Interviewer: The target is a DUF7529 family protein from Halovivax, possibly one domain of it: MTTDRGPDDEPSADGGPDDSSPWAELLADAESIADEYRADGWTVERLRTRDVAPWRTDEEPAGDDAAGGFLTLVGDESFDEIEARVAEGTFASAEVYRRRVGDAVLAIAVELDAPTETAVVVPLYYRPEEARAALDAAGAAGELQVRVRPEGRDDWLTFVHDDPELFEPDDPR

The starting binder is a nanobody, numbered sequentially along its chain: DVQLQASGGGSVQAGGSLRLSCVASQNIERFYGMGWYRQVPGSQRERVALIFRGLIAYAGSVEGRFTISRDNAKNSIYLQMNNLKPEDSAVYYCRAKNDNSYWGQGTQVTVSS

Here is the predicted structure of the unmutated complex.
């Protein structure tokens, strides 16, 4: 298994035609996860992520007002579809899948709303060293935020994760 | 005709460690999902740890304490459980998945305070 598409920048949802890249593999795995939920009768939207960046509200990691996580960028039409899909739900639970590839983490956040049986599958890609401040802020807050934004306008949705440690690449021993 | 044999349960004091093993009767590379679930009486079965293709997922309650691993040569998956707590007490089941879902028999883990 080889790839010539490295994570030299923030990931792109359209990783290109060289489908052996780690990002392409992650997108295929995300679709497989989505298919598992669909087989169980869930409505599932897989985010067409065009970019991912670590994000935090505060330059000084401190206190219970700190917030951190990831900002994901999607096309305007994809955002409208997601917004409509999640309108009736609270998305109070989530699952996090991850794999380390070199100095990067490939992750999938599965946002779940059991009452409406709706899931949003969010592919992510980050280098822990570039995400350190965001992850520290999320840890201090006791929650991690996955934000979704459209490219063409100033709007967003937020998914909250109660277990920010699931995004950490290193397990303490 | 897939058999999964789970073992390694037992009784330990809080803070202790156990390692669960699950041996498959067939080559585990044929499954795209393998993992551990747990159940206490009267509750739904809870996913603890999963290897799905090349990805790993943990329940938030066990992150940092439990490690799932796979050994293809031994047709086995493992769950290393460190810093065990009384709330980890349950029957643990291994699961393997392809087009079908296969479950092992449970192994009891009991953590005393």
């Amino acid at each position: 298994m080889t790839t010539d598409r490295g994570p030299d920048d923030e990931p792109s949802a359209d990783g290109g035609p060289d489908d052996s890249s780690p990002w392409a593999e992650l997108l295929a795995d995300a679709e497989s996860i989505a298919d598992e939920y669909r087989a169980d009768g869930w409505t599932v939207e897989r985010l067409r992520t065009r970019d991912v960046a670590p994000w935090r509200t505060d330059e000084e990691p401190a206190g219970d007002d700190a917030a951190g996580g990831f900002l994901t960028l999607v096309g305007d039409e994809s955002f409208d579809e997601i917004e409509a899909r999640v309108a009736e739900g609270t998305f109070a639970s989530a699952e996090v899948y991850r794999r380390r590839v070199g100095d990067a983490v490939l992750a999938i956040a599965v946002e779940l709303d059991a009452p409406t049986e709706t899931a949003v599958v969010v592919p992510l890609y980050y280098r822990p060293e570039e995400a350190r401040a965001a992850l520290d802020a999320a840890g201090a807050a006791g929650e991690l935020q996955v934000r979704v934004r459209p490219e063409g306008r100033d709007d967003w949705l937020t998914f909250v994760h109660d277990d920010p440690e699931l995004f950490e690449p290193d397990d303490p021993r | 005709d897939v058999q999964l044999q789970a073992s390694g349960g037992g009784s330990v004091q809080a803070g202790g460690s156990l390692r669960l093993s699950c041996v498959a009767s067939q080559n585990i590379e044929r499954f795209y999902g393998m993992g551990w679930y747990r159940q206490v009486p009267g509750s739904q079965r809870e996913r603890v740890a999963l290897i799905f293709r090349g990805l790993i997922a943990y329940a938030g309650s066990v992150e940092g304490r439990f490690t799932i691993s796979r050994d293809n040569a031994k047709n086995s998956i493992y769950l290393q459980m460190n810093n065990l707590k009384p709330e980890d007490s349950a029957v643990y089941y291994c699961r393997a998945k392809n087009d079908n879902s296969y479950w092992g028999q449970g192994t009891q883990v009991t953590v005393s305070s």

Where do they meet?

Designer: The binder's CDR2 lies against a target helix carrying Asp29, Ser32 and Glu36, and a strand running through Tyr97 and Arg98. CDR1, CDR3 and the framework add contacts. All structures and outcomes here are computed by a model, not measured.

Interviewer: What does p.Ala59Tyr do in CDR2?

Designer: It comes out far behind the start in the prediction. Ala59 only grazes the target's Leu166, and with tyrosine the model finds no reliable pose. That faint contact doesn't explain the loss.

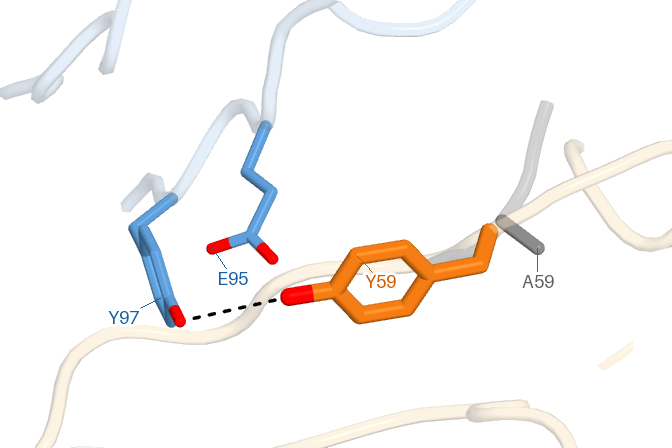
p.Ala59Tyr near the target's Glu95 and Tyr97, with the old side chain gray, the new one orange and target residues blue. Here and below, any dashes link polar atoms that lie close in one sampled model; a bond that most other predictions lack is treated as absent in the text.

Interviewer: And p.Phe52Asn + p.Gly54Thr?

Designer: The pair is predicted to be very harmful, leaving the placement uncertain. Phe52 rests against the target's Ser32, Ile33, Glu36 and Tyr97, while Gly54 just brushes its Arg99. Small, polar asparagine probably cannot replace that ring, but neither edit is isolated.

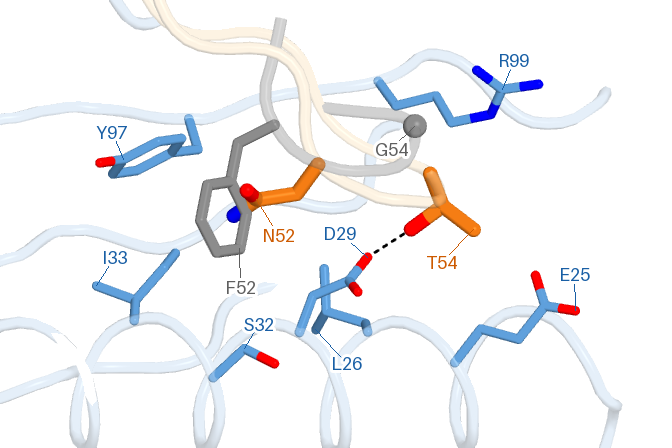
p.Phe52Asn + p.Gly54Thr with target residues including Ser32, Ile33, Tyr97 and Arg99.

Interviewer: What about p.Ala57Leu?

Designer: It falls far behind in the prediction, with no dependable pose. The binder's Ala57 sits against the target's Tyr97, where a branched side chain may lack room.

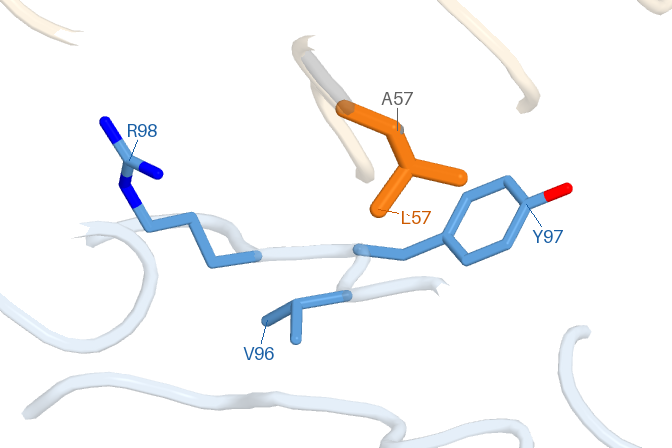
p.Ala57Leu laid onto the earlier design's pose, beside the target's Val96, Tyr97 and Arg98.

Interviewer: Next door, p.Ile56Gln?

Designer: That is predicted to do great harm. Ile56 pairs backbone to backbone with the target's Arg98, and the mutant has no settled pose. Glutamine could make the same hydrogen bond, so perhaps isoleucine's branching helps keep the backbone extended.

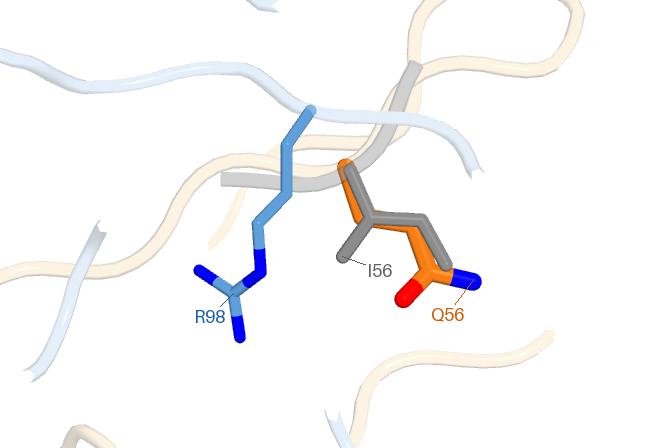
p.Ile56Gln beside the target's Arg98.

Interviewer: How does p.Ala57Lys fare?

Designer: Far behind in the prediction, and it cannot be placed with confidence. A long, charged side chain replaces the methyl against the target's Tyr97. Since leucine fares similarly, size seems a likelier cause than charge.

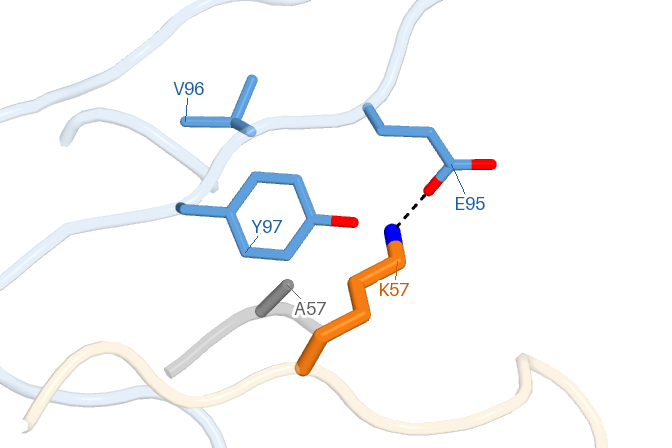
p.Ala57Lys near the target's Glu95, Val96 and Tyr97.

Interviewer: What happens with p.Arg53Asn in CDR2?

Designer: The mutant comes out behind in the prediction. Arg53 forms a salt bridge with the target's Asp29 and a hydrogen bond with its Ser32. Asparagine gives up both, instead hydrogen-bonding to Asp29 and, through backbone, to the target's Arg99. The binder's Arg47 also loses its bond to the target's Tyr97, while gaining packing on Glu95. Here the exchange apparently doesn't pay.

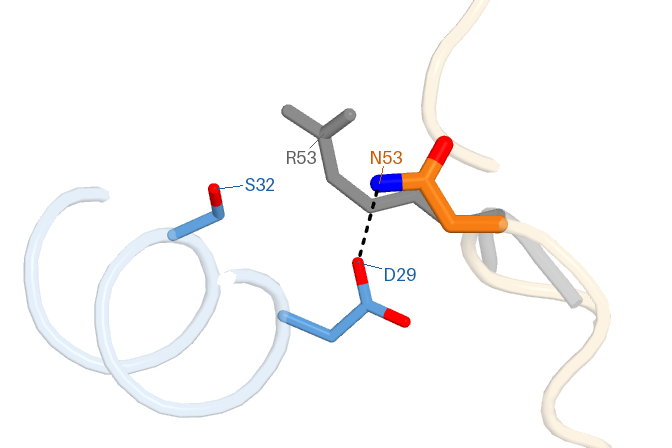
p.Arg53Asn beside the target's Asp29 and Ser32.

Interviewer: And p.Ile56Tyr + p.Lys97Tyr?

Designer: Together they are predicted to be strongly harmful, and no clear pose emerges. Tyrosine cannot reproduce the salt bridge from CDR3's Lys97 to the target's Glu36, and it might disturb the backbone pairing at binder position 56. Either could be responsible.

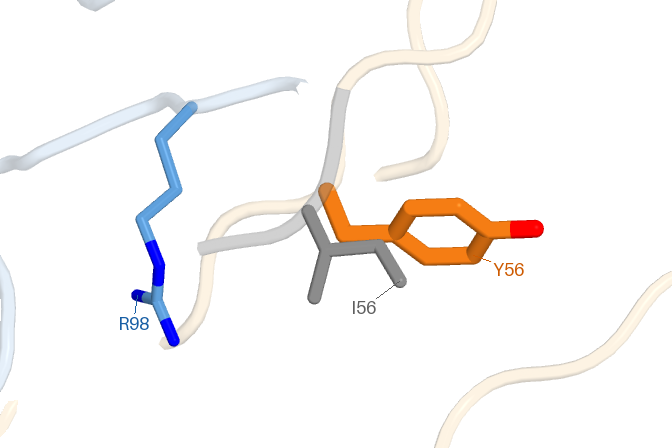
p.Ile56Tyr beside the target's Arg98.

Interviewer: What of p.Phe52Tyr + p.Arg53Lys?

Designer: The prediction puts it far behind, without a trustworthy pose. Both edits look conservative: one adds a hydroxyl to the ring against the target's Ile33, and the other keeps a positive charge near its Asp29. This mutant cannot separate them.

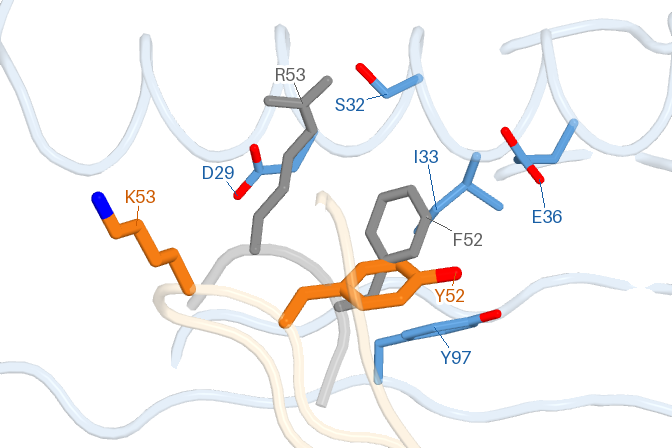
p.Phe52Tyr + p.Arg53Lys laid onto the earlier design's pose, with the target's Asp29, Ser32, Ile33, Glu36 and Tyr97.

Interviewer: And p.Arg53Lys alone?

Designer: It too is predicted to be very harmful, with the pose unresolved, so the previous loss needn't involve the binder's Tyr52. Charge alone seems insufficient. Arginine's flat, branched tip may engage the target's Asp29 and Ser32 in a way lysine cannot.

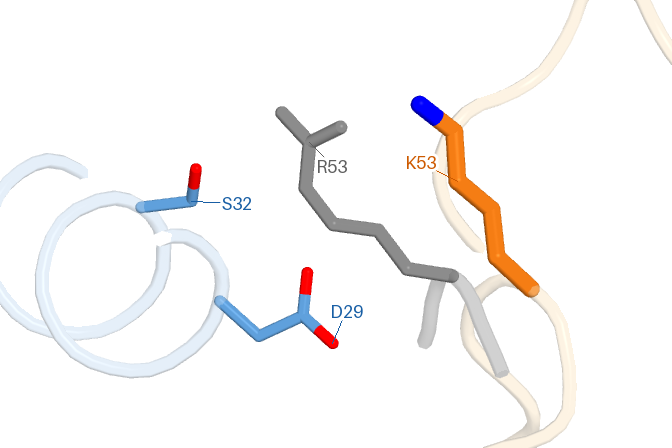
p.Arg53Lys laid onto the earlier design's pose, beside the target's Asp29 and Ser32.

Interviewer: How about p.Arg53Tyr + p.Ala57Asn + p.Asn98Asp?

Designer: This mutant comes out well behind in the prediction and has no reliable placement. It removes the charge facing the target's Asp29 and enlarges the side chain against its Tyr97. CDR3's Asn98 has no lasting contact to lose. The blame cannot be divided.

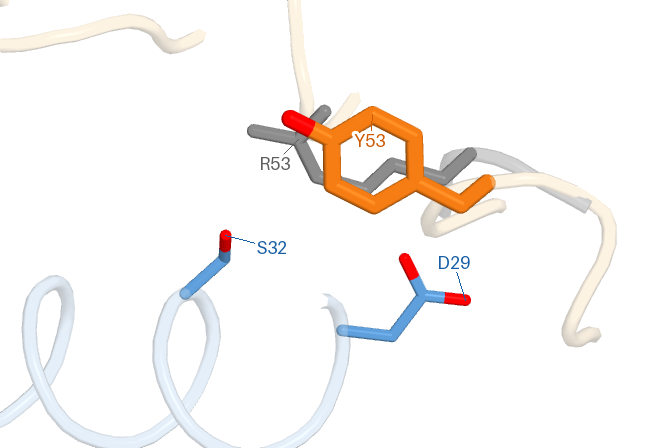
p.Arg53Tyr beside the target's Asp29 and Ser32.

Interviewer: And p.Tyr32Gln + p.Arg53Gly + p.Ala57Gly?

Designer: Predicted harm is again large, with no convincing pose. CDR1's Tyr32 packs against and hydrogen-bonds to the target's Glu36, and the glycines remove the side chains meeting its Asp29 and Tyr97. Lost contact and added flexibility could both matter. The start remains the best design so far.

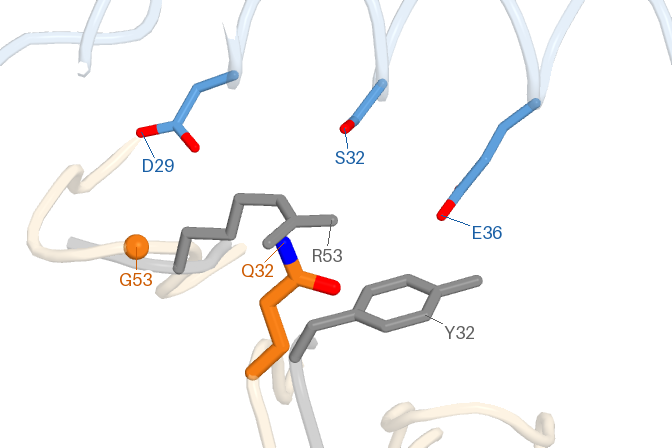
p.Tyr32Gln + p.Arg53Gly with the target's Asp29, Ser32 and Glu36.

Interviewer: What does p.Gly54Glu do?

Designer: It comes out ahead in the prediction. Where glycine hardly reaches the target's Arg99, glutamate lies against it. Their opposite charges plausibly help, though no salt bridge appears. The binder's Phe52 gains contact with the target's Asp29, while Arg53 lets go of the target's Ser32. This becomes the best design so far.

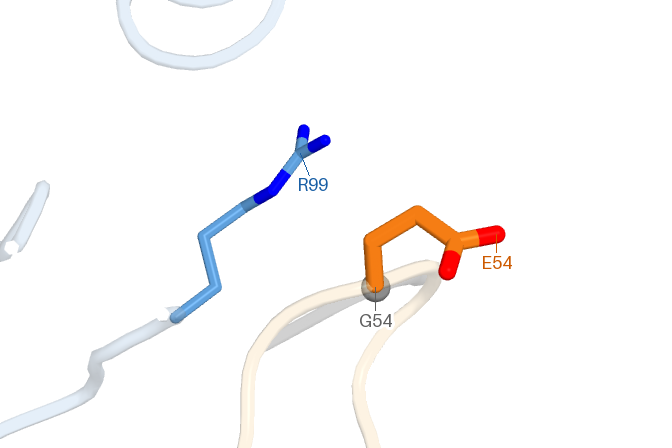
p.Gly54Glu beside the target's Arg99.

Interviewer: On that background, p.Arg53Asn + p.Ala57Ser?

Designer: The pair is predicted to be helpful, and both edits are carried forward. Asn53 replaces the salt bridge to the target's Asp29 with a hydrogen bond. Ser57 stays against the target's Tyr97 and adds a hydrogen bond to its Val96 backbone, although the binder's Arg47 loses its bond to Tyr97.

Asparagine alone was unfavorable earlier, so serine's small polar group is a tempting explanation. But the binder now has Glu54, and its Arg53 has already left the target's Ser32, so neither edit can claim the credit.

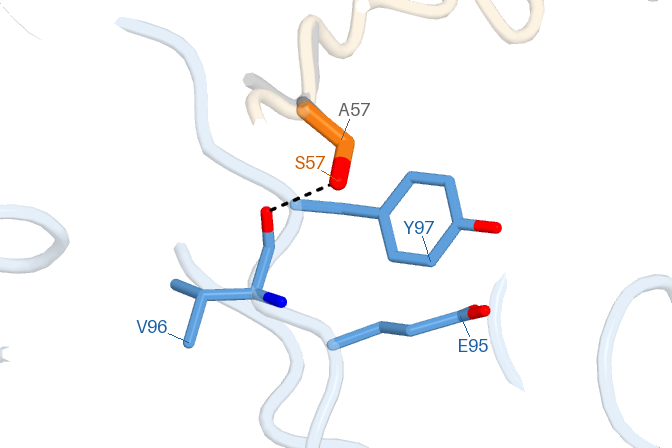
p.Ala57Ser beside the target's Glu95, Val96 and Tyr97.

Interviewer: What about p.Arg30Asn + p.Gly33Leu + p.Asp99Ser?

Designer: This mutant comes out ahead in the prediction and becomes the best design so far. None of these positions, in CDR1 and CDR3, touches the target steadily before or after, so contacts don't explain the gain. An effect on loop shape is possible.

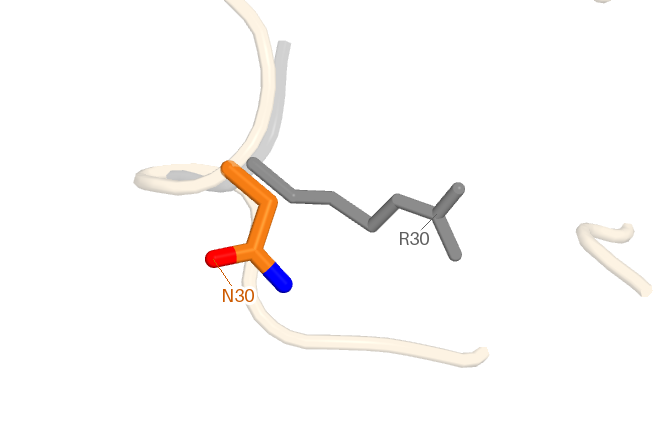
p.Arg30Asn, with no target residue close enough to be drawn.

Interviewer: And p.Phe52His + p.Tyr58Met + p.Ala59Trp in CDR2?

Designer: They are predicted to be very harmful, despite making new contacts. His52 hydrogen-bonds to the target's Ser32 but loses phenylalanine's packing against its Tyr97. Where the old residues only skim the surface, Met58 pairs with the target's Val96 backbone and touches Leu166, and Trp59 meets its Ala94, Glu95 and Leu112.

Elsewhere, the binder's Arg95 gains a salt bridge to the target's Glu36, but Ser57 loses its bond to Val96 and Tyr32 its packing on Glu36. The rearranged interface may fit less well, though no single edit can be blamed.

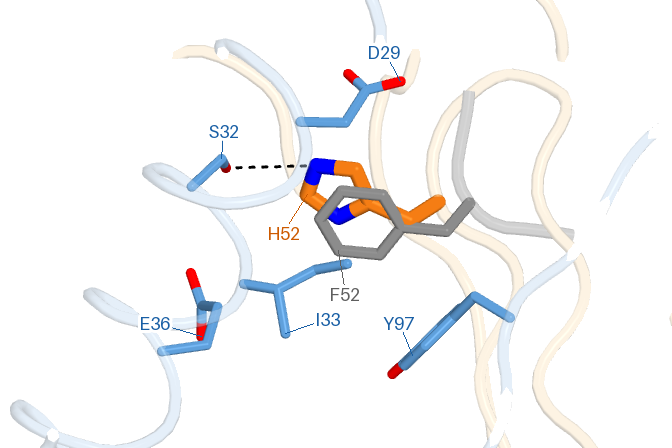
p.Phe52His with the target's Asp29, Ser32, Ile33, Glu36 and Tyr97.

Interviewer: What does p.Asn53Arg + p.Glu54Ser give?

Designer: It comes out behind the best design so far in the prediction. Arg53 regains the salt bridge to the target's Asp29 and the bond to its Ser32, and Ser54 touches and hydrogen-bonds to its Arg99. Losing the negative charge beside that arginine may outweigh these gains, but the edits come together.

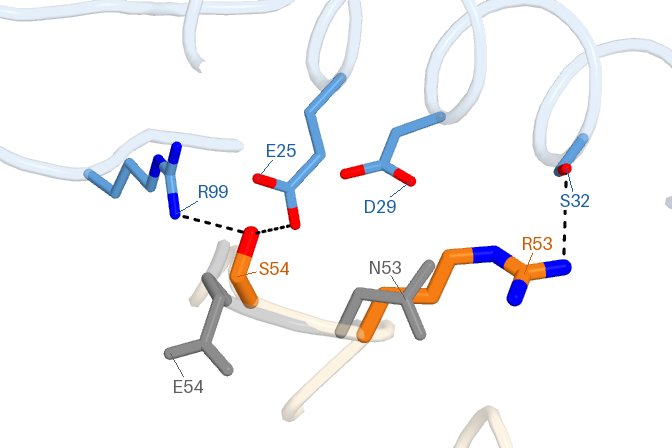
p.Asn53Arg + p.Glu54Ser with the target's Glu25, Asp29, Ser32 and Arg99.

Interviewer: Which design is best overall?

Designer: The one carrying p.Arg30Asn + p.Gly33Leu + p.Arg53Asn + p.Gly54Glu + p.Ala57Ser + p.Asp99Ser. It comes out far ahead of the start in the prediction, with a confidently modelled interface: DVQLQASGGGSVQAGGSLRLSCVASQNIENFYLMGWYRQVPGSQRERVALIFNELISYAGSVEGRFTISRDNAKNSIYLQMNNLKPEDSAVYYCRAKNSNSYWGQGTQVTVSS

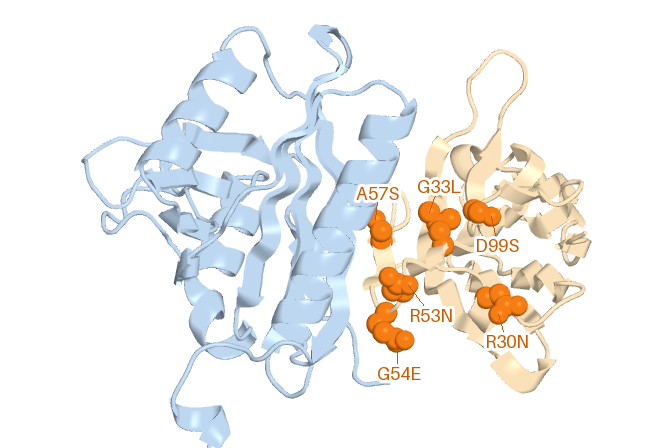
The whole final complex, target pale blue and binder pale orange, with side chains that differ from the start as orange spheres.

Interviewer: So what does this target want from a binder?

Designer: The predictions favor a CDR2 that bridges the helix and strand. Hydrophobic Leu50, Phe52 and Leu55 cover the target's Tyr97 and its surroundings, while Ile56 pairs with its Arg98 backbone. Binder position 54 suits glutamate against the target's Arg99, and position 57 suits a small side chain, such as serine reaching its Val96 backbone. Position 53 needs a hydrogen-bond donor for the target's Asp29: arginine in the starting context, or asparagine alongside Glu54 and Ser57.

Around that core, the binder's Tyr32 and Lys97 hold the target's Glu36, and framework Arg47 and Glu63 form salt bridges with its Glu95 and Arg98, though none of these is tested alone. The predictions argue against lysine at binder position 53, glutamine at 56, bulk at 57 and tyrosine at 59. Every mutant replacing Phe52 also falls far behind, although always with other edits present.